Design review of an antibody Fv against snakin-2

The starting design was an antibody Fv set against a largely helical face of snakin-2 isoform X2, from Pentapetalae. All structures and binding effects here came from computational prediction and are plausible estimates rather than measurements.

Target sequence: MWQGATSVNTYPPTKIDCGKACAARCVLSKRPNLCNRACGTCCGRCNCVPPGTSGNYESCDCYAQMTTRGNQKKCP

Starting design: VH: EVQLVESGGGLVQPGGSLRLSCAASGFTLDDYEMHWVRQAPGKGLEWVAYIWDDGTLTSYADSVKGRFTISADTSKNTAYLQMNSLRAEDTAVYYCARILWDGYDDIQTDYWGQGTLVTVSS VL: DIQMTQSPSSLSASVGDRVTITCRASQSVLSLLAWYQQKPGKAPKLLIYSASSLESGVPSRFSGSGSGTDFTLTISSLQPEDFATYYCQQEFSAPYTFGQGTKVEIK

Here is the predicted structure of the unmutated complex.
Amino acid sequence: MWQGATSVNTYPPTKIDCGKACAARCVLSKRPNLCNRACGTCCGRCNCVPPGTSGNYESCDCYAQMTTRGNQKKCP
Amino acid sequence: EVQLVESGGGLVQPGGSLRLSCAASGFTLDDYEMHWVRQAPGKGLEWVAYIWDDGTLTSYADSVKGRFTISADTSKNTAYLQMNSLRAEDTAVYYCARILWDGYDDIQTDYWGQGTLVTVSS
Amino acid sequence: DIQMTQSPSSLSASVGDRVTITCRASQSVLSLLAWYQQKPGKAPKLLIYSASSLESGVPSRFSGSGSGTDFTLTISSLQPEDFATYYCQQEFSAPYTFGQGTKVEIK
């Protein structure tokens, strides 16, 4: 992904809108507040959220690697 | 009945250390967060840290990062806050709070302790 | 980090008054916003979670509204026990920051 490439300009990567990204990610959740809370913390740390309502974790390694002690994914 | 009891506060010199404890009683639940929130005398609430109940996911306010460590013993329903390199601005009442998320109804329930005073002064 | 700004910092009101306190987030927190009441010498007490959901045992004169960045706590008819300091807290993304508080005092 372009985020791993050296940029020719001095500006930092664009900060994504975590509210919008998490709302989209969690739209099918039976527990939307729990989903959005977990997503919000993950998005804040990683500045990315995988596309779609599930899967696609390869687009955001930081998000994919956040797990609980039982090796369950923290990030929806 | 759910209760949270903080302990470990006291007077300490700058640069010193204290370990706070937050013991919960009256329930056994699988999904909960333990938080520390502090309040300096005459000031507002400041969130300090949280730990997920499994012990592997933590977060800290920038003001304490690198100096404070939150931990938990989930078998005892107890959270700890190890405070190192203490500064005068760490003087506060420290509250613990446990947040319970009901997975079926997306309902939040908070429990707060009564607080323990930490005074950092020469 | 998401900054939370409350308005006003303090207000004076009489029993029976309608009181409105606002909270603004520096970025969207969706509806993940809690309101707390705190009286001197006591731990904070949760009033409202998820912007508008009333905690069990909290009187119906308290209500919350808003989403995204702008939130309001309303007390429809102020009672003597409601003189306290009120805090908002975003619950979307750690660090879960508080507003600076609003002190509600007797006029």

Numbering is sequential along each chain, and binder residues are marked heavy or light. Target Arg37 formed a salt bridge with heavy Glu33 and lay against heavy Trp101 and light Tyr96. Light Phe92 covered target Cys18, Gly19, Cys22, Asn36 and Gly40. Heavy CDR3 met target Arg31 and Asn33, while heavy CDR2 reached target Arg45, Thr68, Arg69 and Lys74.

The first candidate, light Phe92Leu + Ala94Asp, was predicted to bind far less strongly than the start. Leucine kept only Gly40 of the target patch under the ring, and aspartate lost the backbone hydrogen bond to target Thr41, although leucine made one instead. Either change could have been responsible.

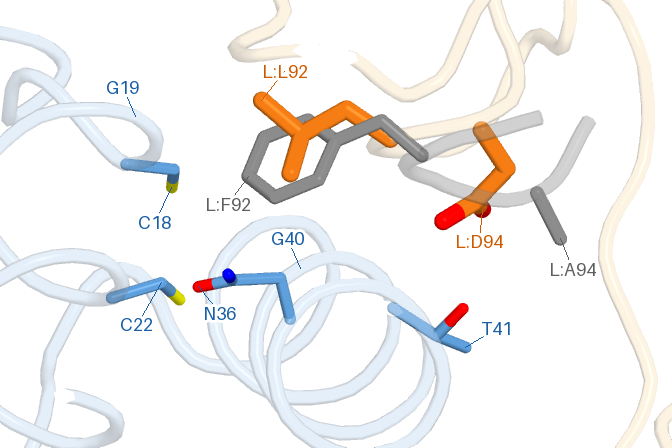
Light Phe92Leu + Ala94Asp near target Cys18, Cys22, Gly40 and Thr41, with old side chains gray, new ones orange and target residues blue. Throughout, dashed lines are the polar contacts of just the one model drawn; only those that persist from model to model count as bonds in the text.

Heavy Gly55Leu, placed in the starting design, left predicted binding about where it was. Glycine had no steady contact and leucine only grazed target Arg69, so the added side chain probably buried little surface.

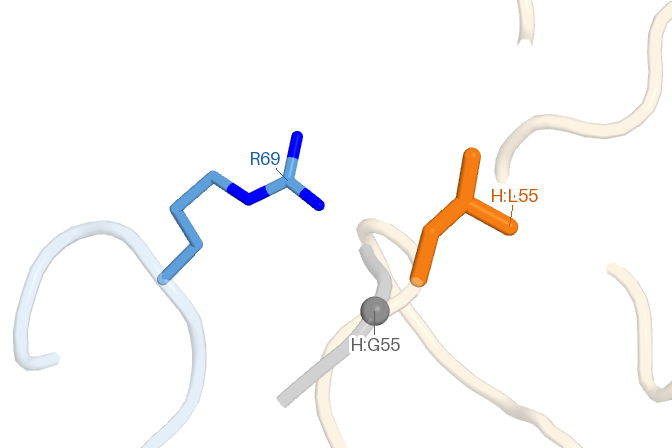
Heavy Gly55Leu beside target Arg69.

After heavy Thr56Ser + light Leu30Val, the computed affinity was lower. Serine gave up threonine's packing against target Arg69, perhaps for want of the methyl group, while valine still met target Gly19 and Asn36. Light Ala94 also lost its bond to target Thr41.

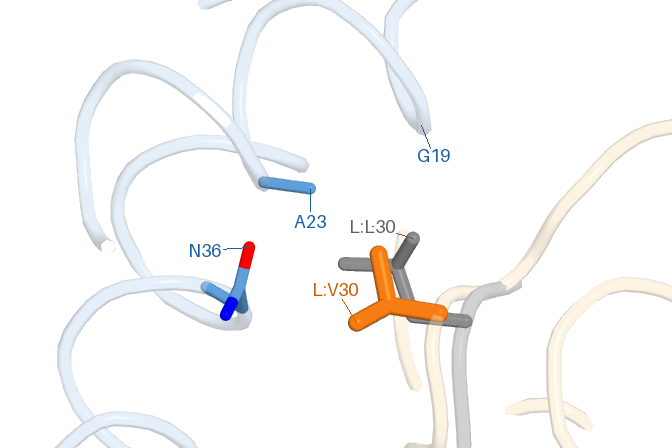
Light Leu30Val with target Gly19, Ala23 and Asn36.

Heavy Tyr104Glu improved predicted affinity and became the current lead. Tyrosine had only brushed target Arg31, and glutamate made no steady contact. A negative charge may have suited this basic surface at a distance. Nearby, heavy Trp101 gained contact with target Asn33, and heavy Asp106 with target Pro32.

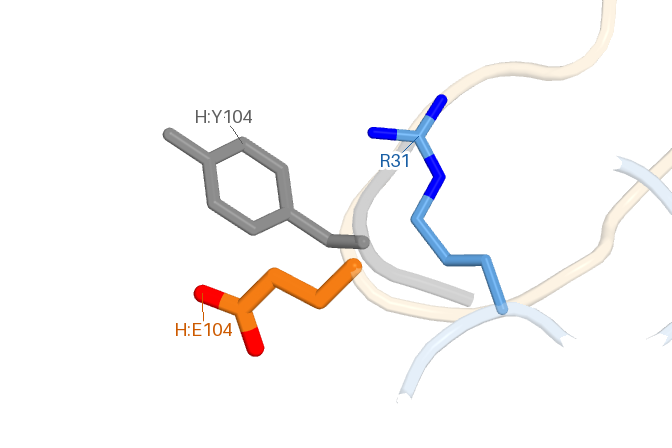
Heavy Tyr104Glu near target Arg31.

The heavy Asp54Arg + light Phe92Trp candidate seemed, in the prediction, to bind far less strongly than the current lead. It could not be placed reliably, so its contacts were unknown. Arginine may have repelled target Arg69, where aspartate had rested, or tryptophan may have overfilled the phenylalanine's site.

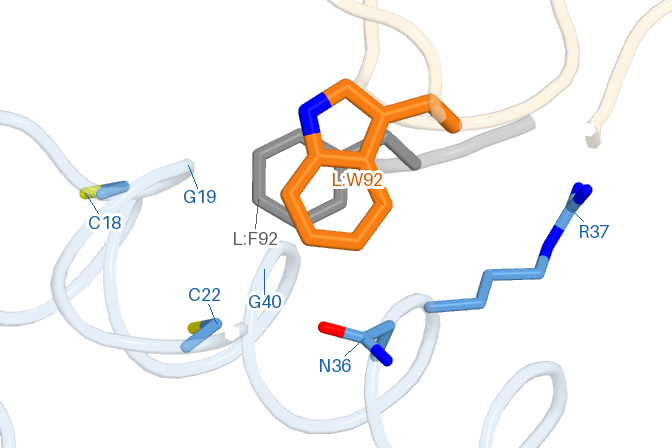
Light Phe92Trp with target Cys18, Gly19, Cys22, Asn36 and Gly40.

Heavy Glu33Ser + light Tyr96Gly, placed in the current lead, shifted modelled binding very unfavorably, again leaving the pose uncertain. The original residues had both held target Arg37, by a salt bridge and by ring packing respectively, and removing them together plausibly dismantled an anchor.

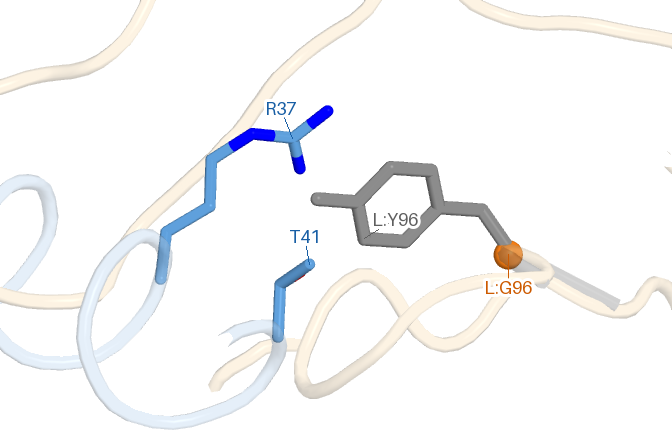
Light Tyr96Gly, laid onto the earlier design's pose, with target Arg37 and Thr41.

After heavy Thr58Val + Glu104Val, the expected affinity was lower. Heavy Val58 kept the backbone hydrogen bond to target Arg45, and heavy Val104 scarcely reached target Arg31. Heavy Asp106 lost target Pro32. Removing the recently added charge was a plausible cause, though it was not isolated.

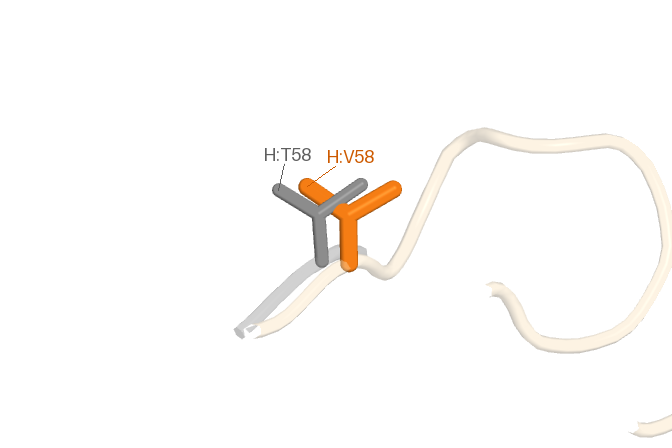
Heavy Thr58Val, with no target residue close enough to be drawn.

Heavy Thr58Trp + light Phe92Leu weakened predicted affinity. Tryptophan lost the backbone bond to target Arg45, while leucine kept target Cys18 and Gly40 but let go of Gly19, Cys22 and Asn36. A flat ring probably covered this glycine-lined surface better than a branched side chain.

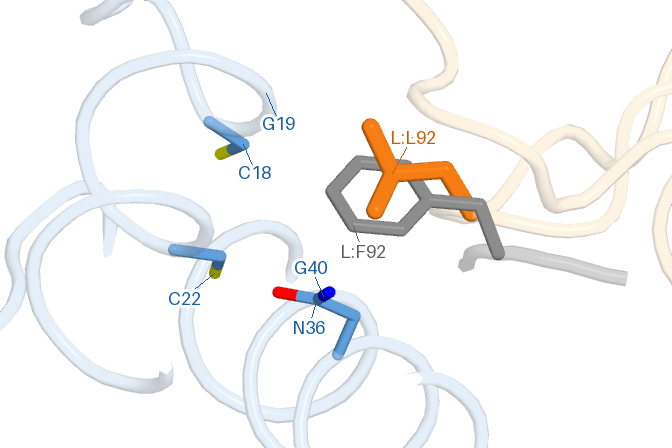
Light Phe92Leu with target Cys18, Gly19, Cys22, Asn36 and Gly40.

The light Glu91Gln candidate was predicted to bind about as strongly as the current lead. Its backbone hydrogen bond to target Arg37 faded, but heavy Leu100 gained one to the same arginine, possibly in compensation. The charge itself appeared dispensable.

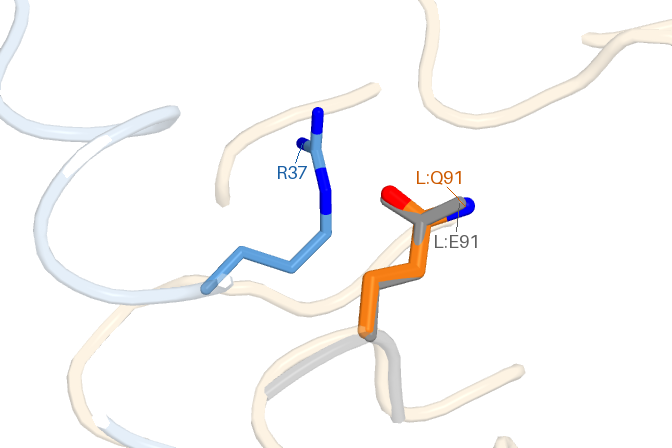
Light Glu91Gln beside target Arg37.

Heavy Asp30Asn + Asp53Lys left computed binding about where it was. Asparagine made no steady contact, and lysine traded a salt bridge with target Arg69 for glancing contact with target Thr67 and Asn71. The pose shifted and other heavy CDR2 contacts fell away, so the contacts did not explain the tolerance.

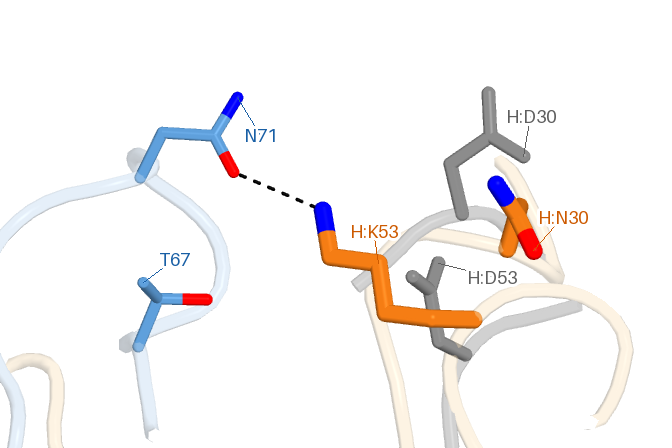
Heavy Asp30Asn + Asp53Lys near target Thr67 and Asn71, with the old binder laid onto the new pose.

After heavy Asp54Glu, the modelled affinity was lower. Both acids lay against target Arg69, although heavy Asp106 lost target Pro32. With the charge unchanged, the longer, more flexible side chain may have fitted this loop less well.

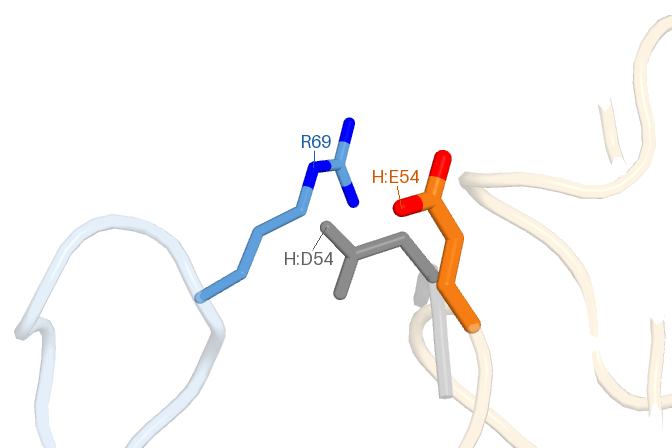
Heavy Asp54Glu beside target Arg69.

Light Tyr96Phe left predicted affinity essentially as it was. The ring still rested on target Arg37, and the hydrogen bond to target Thr41 disappeared with the hydroxyl, suggesting that this bond had contributed little.

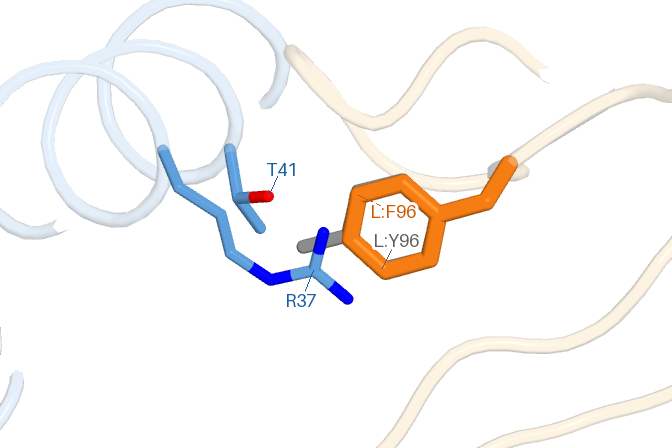
Light Tyr96Phe with target Arg37 and Thr41.

The heavy Trp52Asp + light Ala94Pro candidate seemed, as modelled, to bind about as strongly as the current lead. Tryptophan's packing against target Lys74 in the lead became a salt bridge, and heavy Asp54 and Thr56 also engaged that lysine. Proline, which has no backbone amide hydrogen, replaced the bond to target Thr41 with packing. Gains and losses may have cancelled, and the lead stayed unchanged.

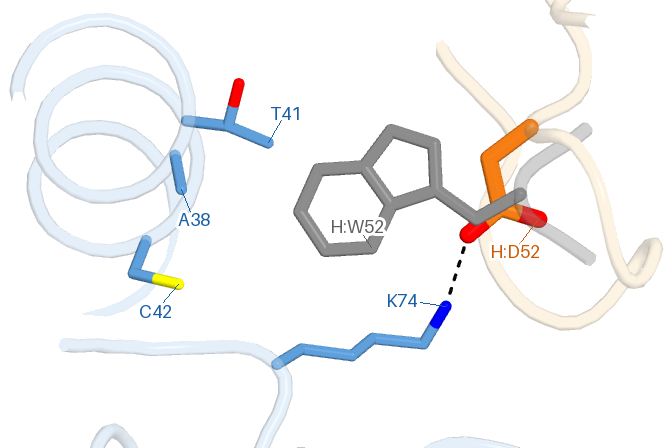
Heavy Trp52Asp with target Ala38, Thr41, Cys42 and Lys74.

Light Ala94Pro + Tyr96Asp shifted predicted binding favorably, and both changes were carried forward. Aspartate formed a salt bridge with target Arg37 where tyrosine had packed, and proline lay against target Arg37 and Thr41. Charge pairing and close packing around the arginine probably outweighed the lost hydrogen bonds to the threonine, though neither change was tested alone.

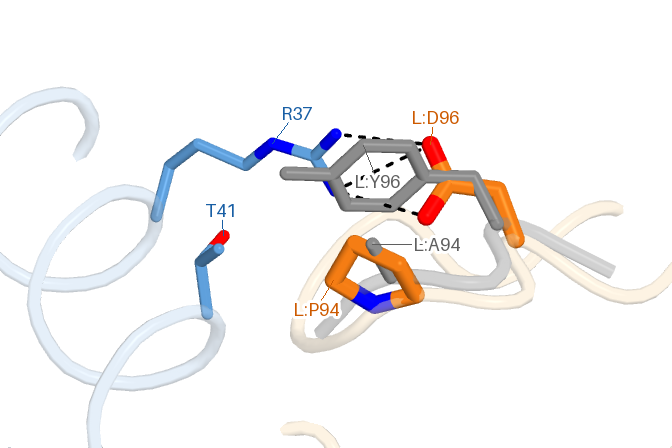
Light Ala94Pro + Tyr96Asp with target Arg37 and Thr41.

After heavy Trp52Asp + light Glu91Gln, the computed affinity was higher, and this candidate became the current lead. Heavy Asp52 and Asp54 formed salt bridges with target Lys74, and heavy Thr56 hydrogen-bonded to it. Glutamine kept the backbone bond to target Arg37. The polar cluster plausibly suited the lysine better than tryptophan had, but each change had earlier appeared in a neutral candidate, so the benefit may have depended on their pairing or on the altered light CDR3.

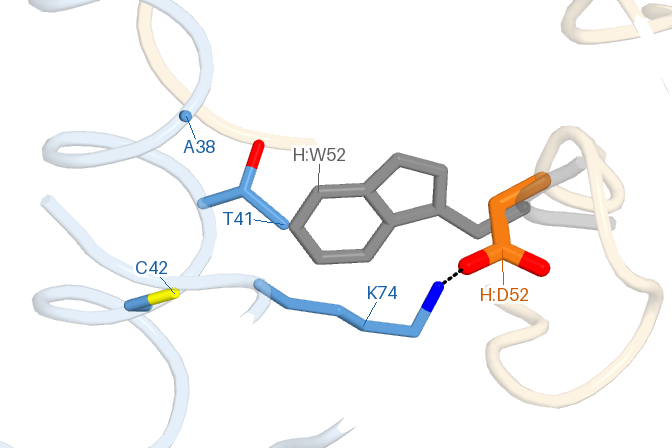
Heavy Trp52Asp among target Ala38, Thr41, Cys42 and Lys74.

Heavy Leu57Phe + light Leu30Phe greatly weakened predicted affinity. The rings kept the leucines' target partners: Arg45, Met66 and Lys74 on the heavy side, and Gly19, Ala23 and Asn36 on the light. However, heavy Asp54 lost a backbone bond to target Arg69 and heavy Thr56 its bond to target Lys74, suggesting that the added bulk disturbed neighboring contacts.

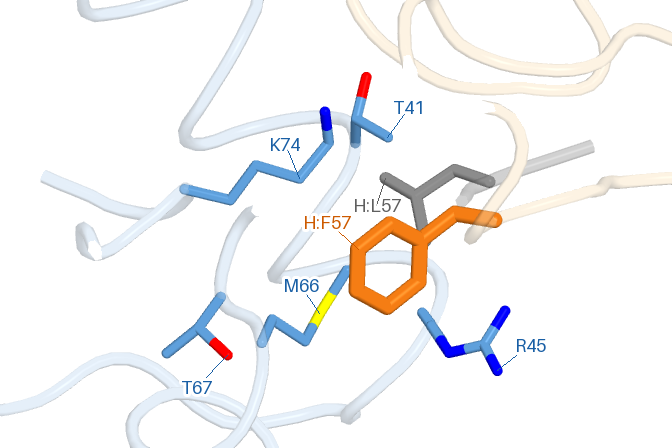
Heavy Leu57Phe with target Thr41, Arg45, Met66, Thr67 and Lys74.

The heavy Gly55Thr candidate was expected to bind about as strongly as the current lead. Both residues only skimmed target Arg69, although heavy Asp54 stopped packing against it. As with leucine earlier, the position appeared peripheral.

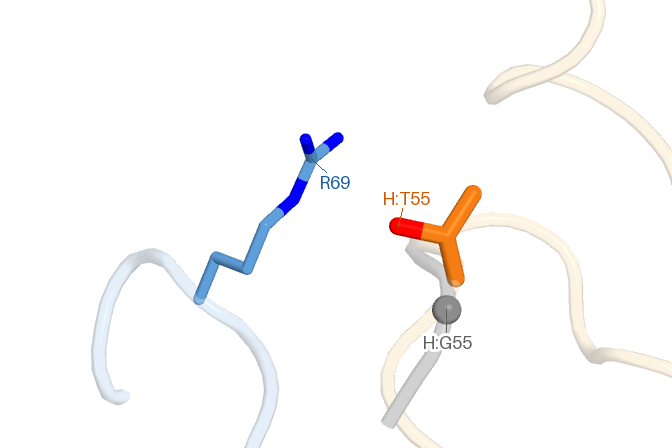
Heavy Gly55Thr beside target Arg69.

Heavy Leu57Lys, placed in the current lead, shifted modelled binding unfavorably. Lysine kept contact with target Met66 and Lys74 but lost target Arg45. A positive charge between basic target residues was probably a poorer match than neutral leucine.

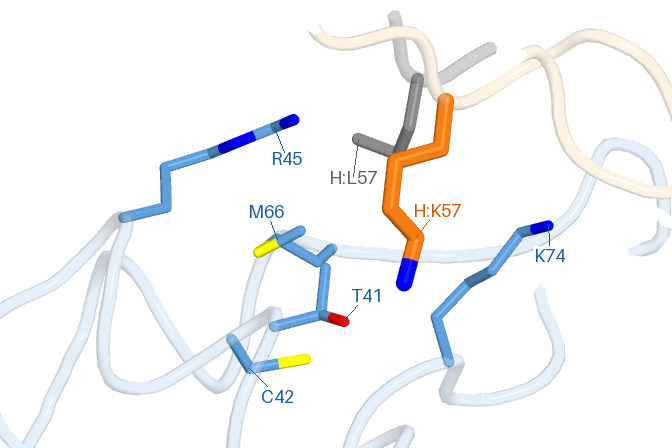
Heavy Leu57Lys with target Thr41, Cys42, Arg45, Met66 and Lys74.

The best design overall carried heavy Trp52Asp + Tyr104Glu and light Glu91Gln + Ala94Pro + Tyr96Asp. It was predicted to bind far more strongly than the start, with a confidently modelled interface.

Final design: VH: EVQLVESGGGLVQPGGSLRLSCAASGFTLDDYEMHWVRQAPGKGLEWVAYIDDDGTLTSYADSVKGRFTISADTSKNTAYLQMNSLRAEDTAVYYCARILWDGEDDIQTDYWGQGTLVTVSS VL: DIQMTQSPSSLSASVGDRVTITCRASQSVLSLLAWYQQKPGKAPKLLIYSASSLESGVPSRFSGSGSGTDFTLTISSLQPEDFATYYCQQQFSPPDTFGQGTKVEIK

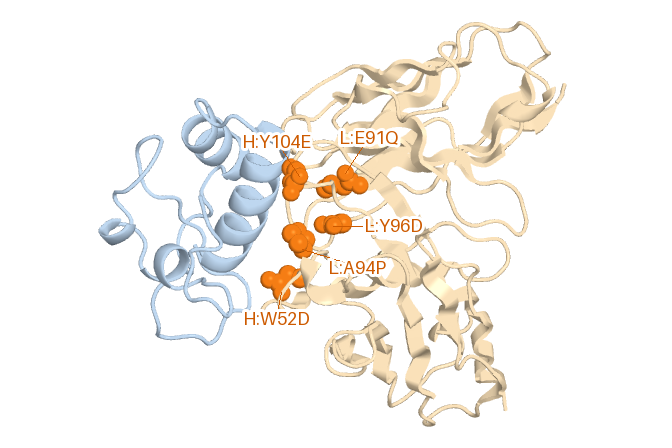
The whole final complex, with the target pale blue, the binder pale orange and side chains that differ from the start as orange spheres.

The predictions favored acidic side chains placed around this target's basic residues. Target Arg37 was best served by heavy Glu33 and light Asp96, with light Pro94 alongside, and target Lys74 by heavy Asp52, Asp54 and Thr56. Glutamate was favored at heavy 104 even without a steady contact. The preferred packing came from light Phe92 over the target's cysteine and glycine patch and from leucines at heavy 57 and light 30. Heavy Trp101 and Asp106 held the region around target Asn33 but were never varied.

The predictions disfavored a longer acid at heavy 54 and lysine at heavy 57. On the evidence of paired changes only, they also argued against arginine at heavy 54, leucine or tryptophan at light 92, phenylalanines at heavy 57 and light 30, and stripping away the side chains that held target Arg37.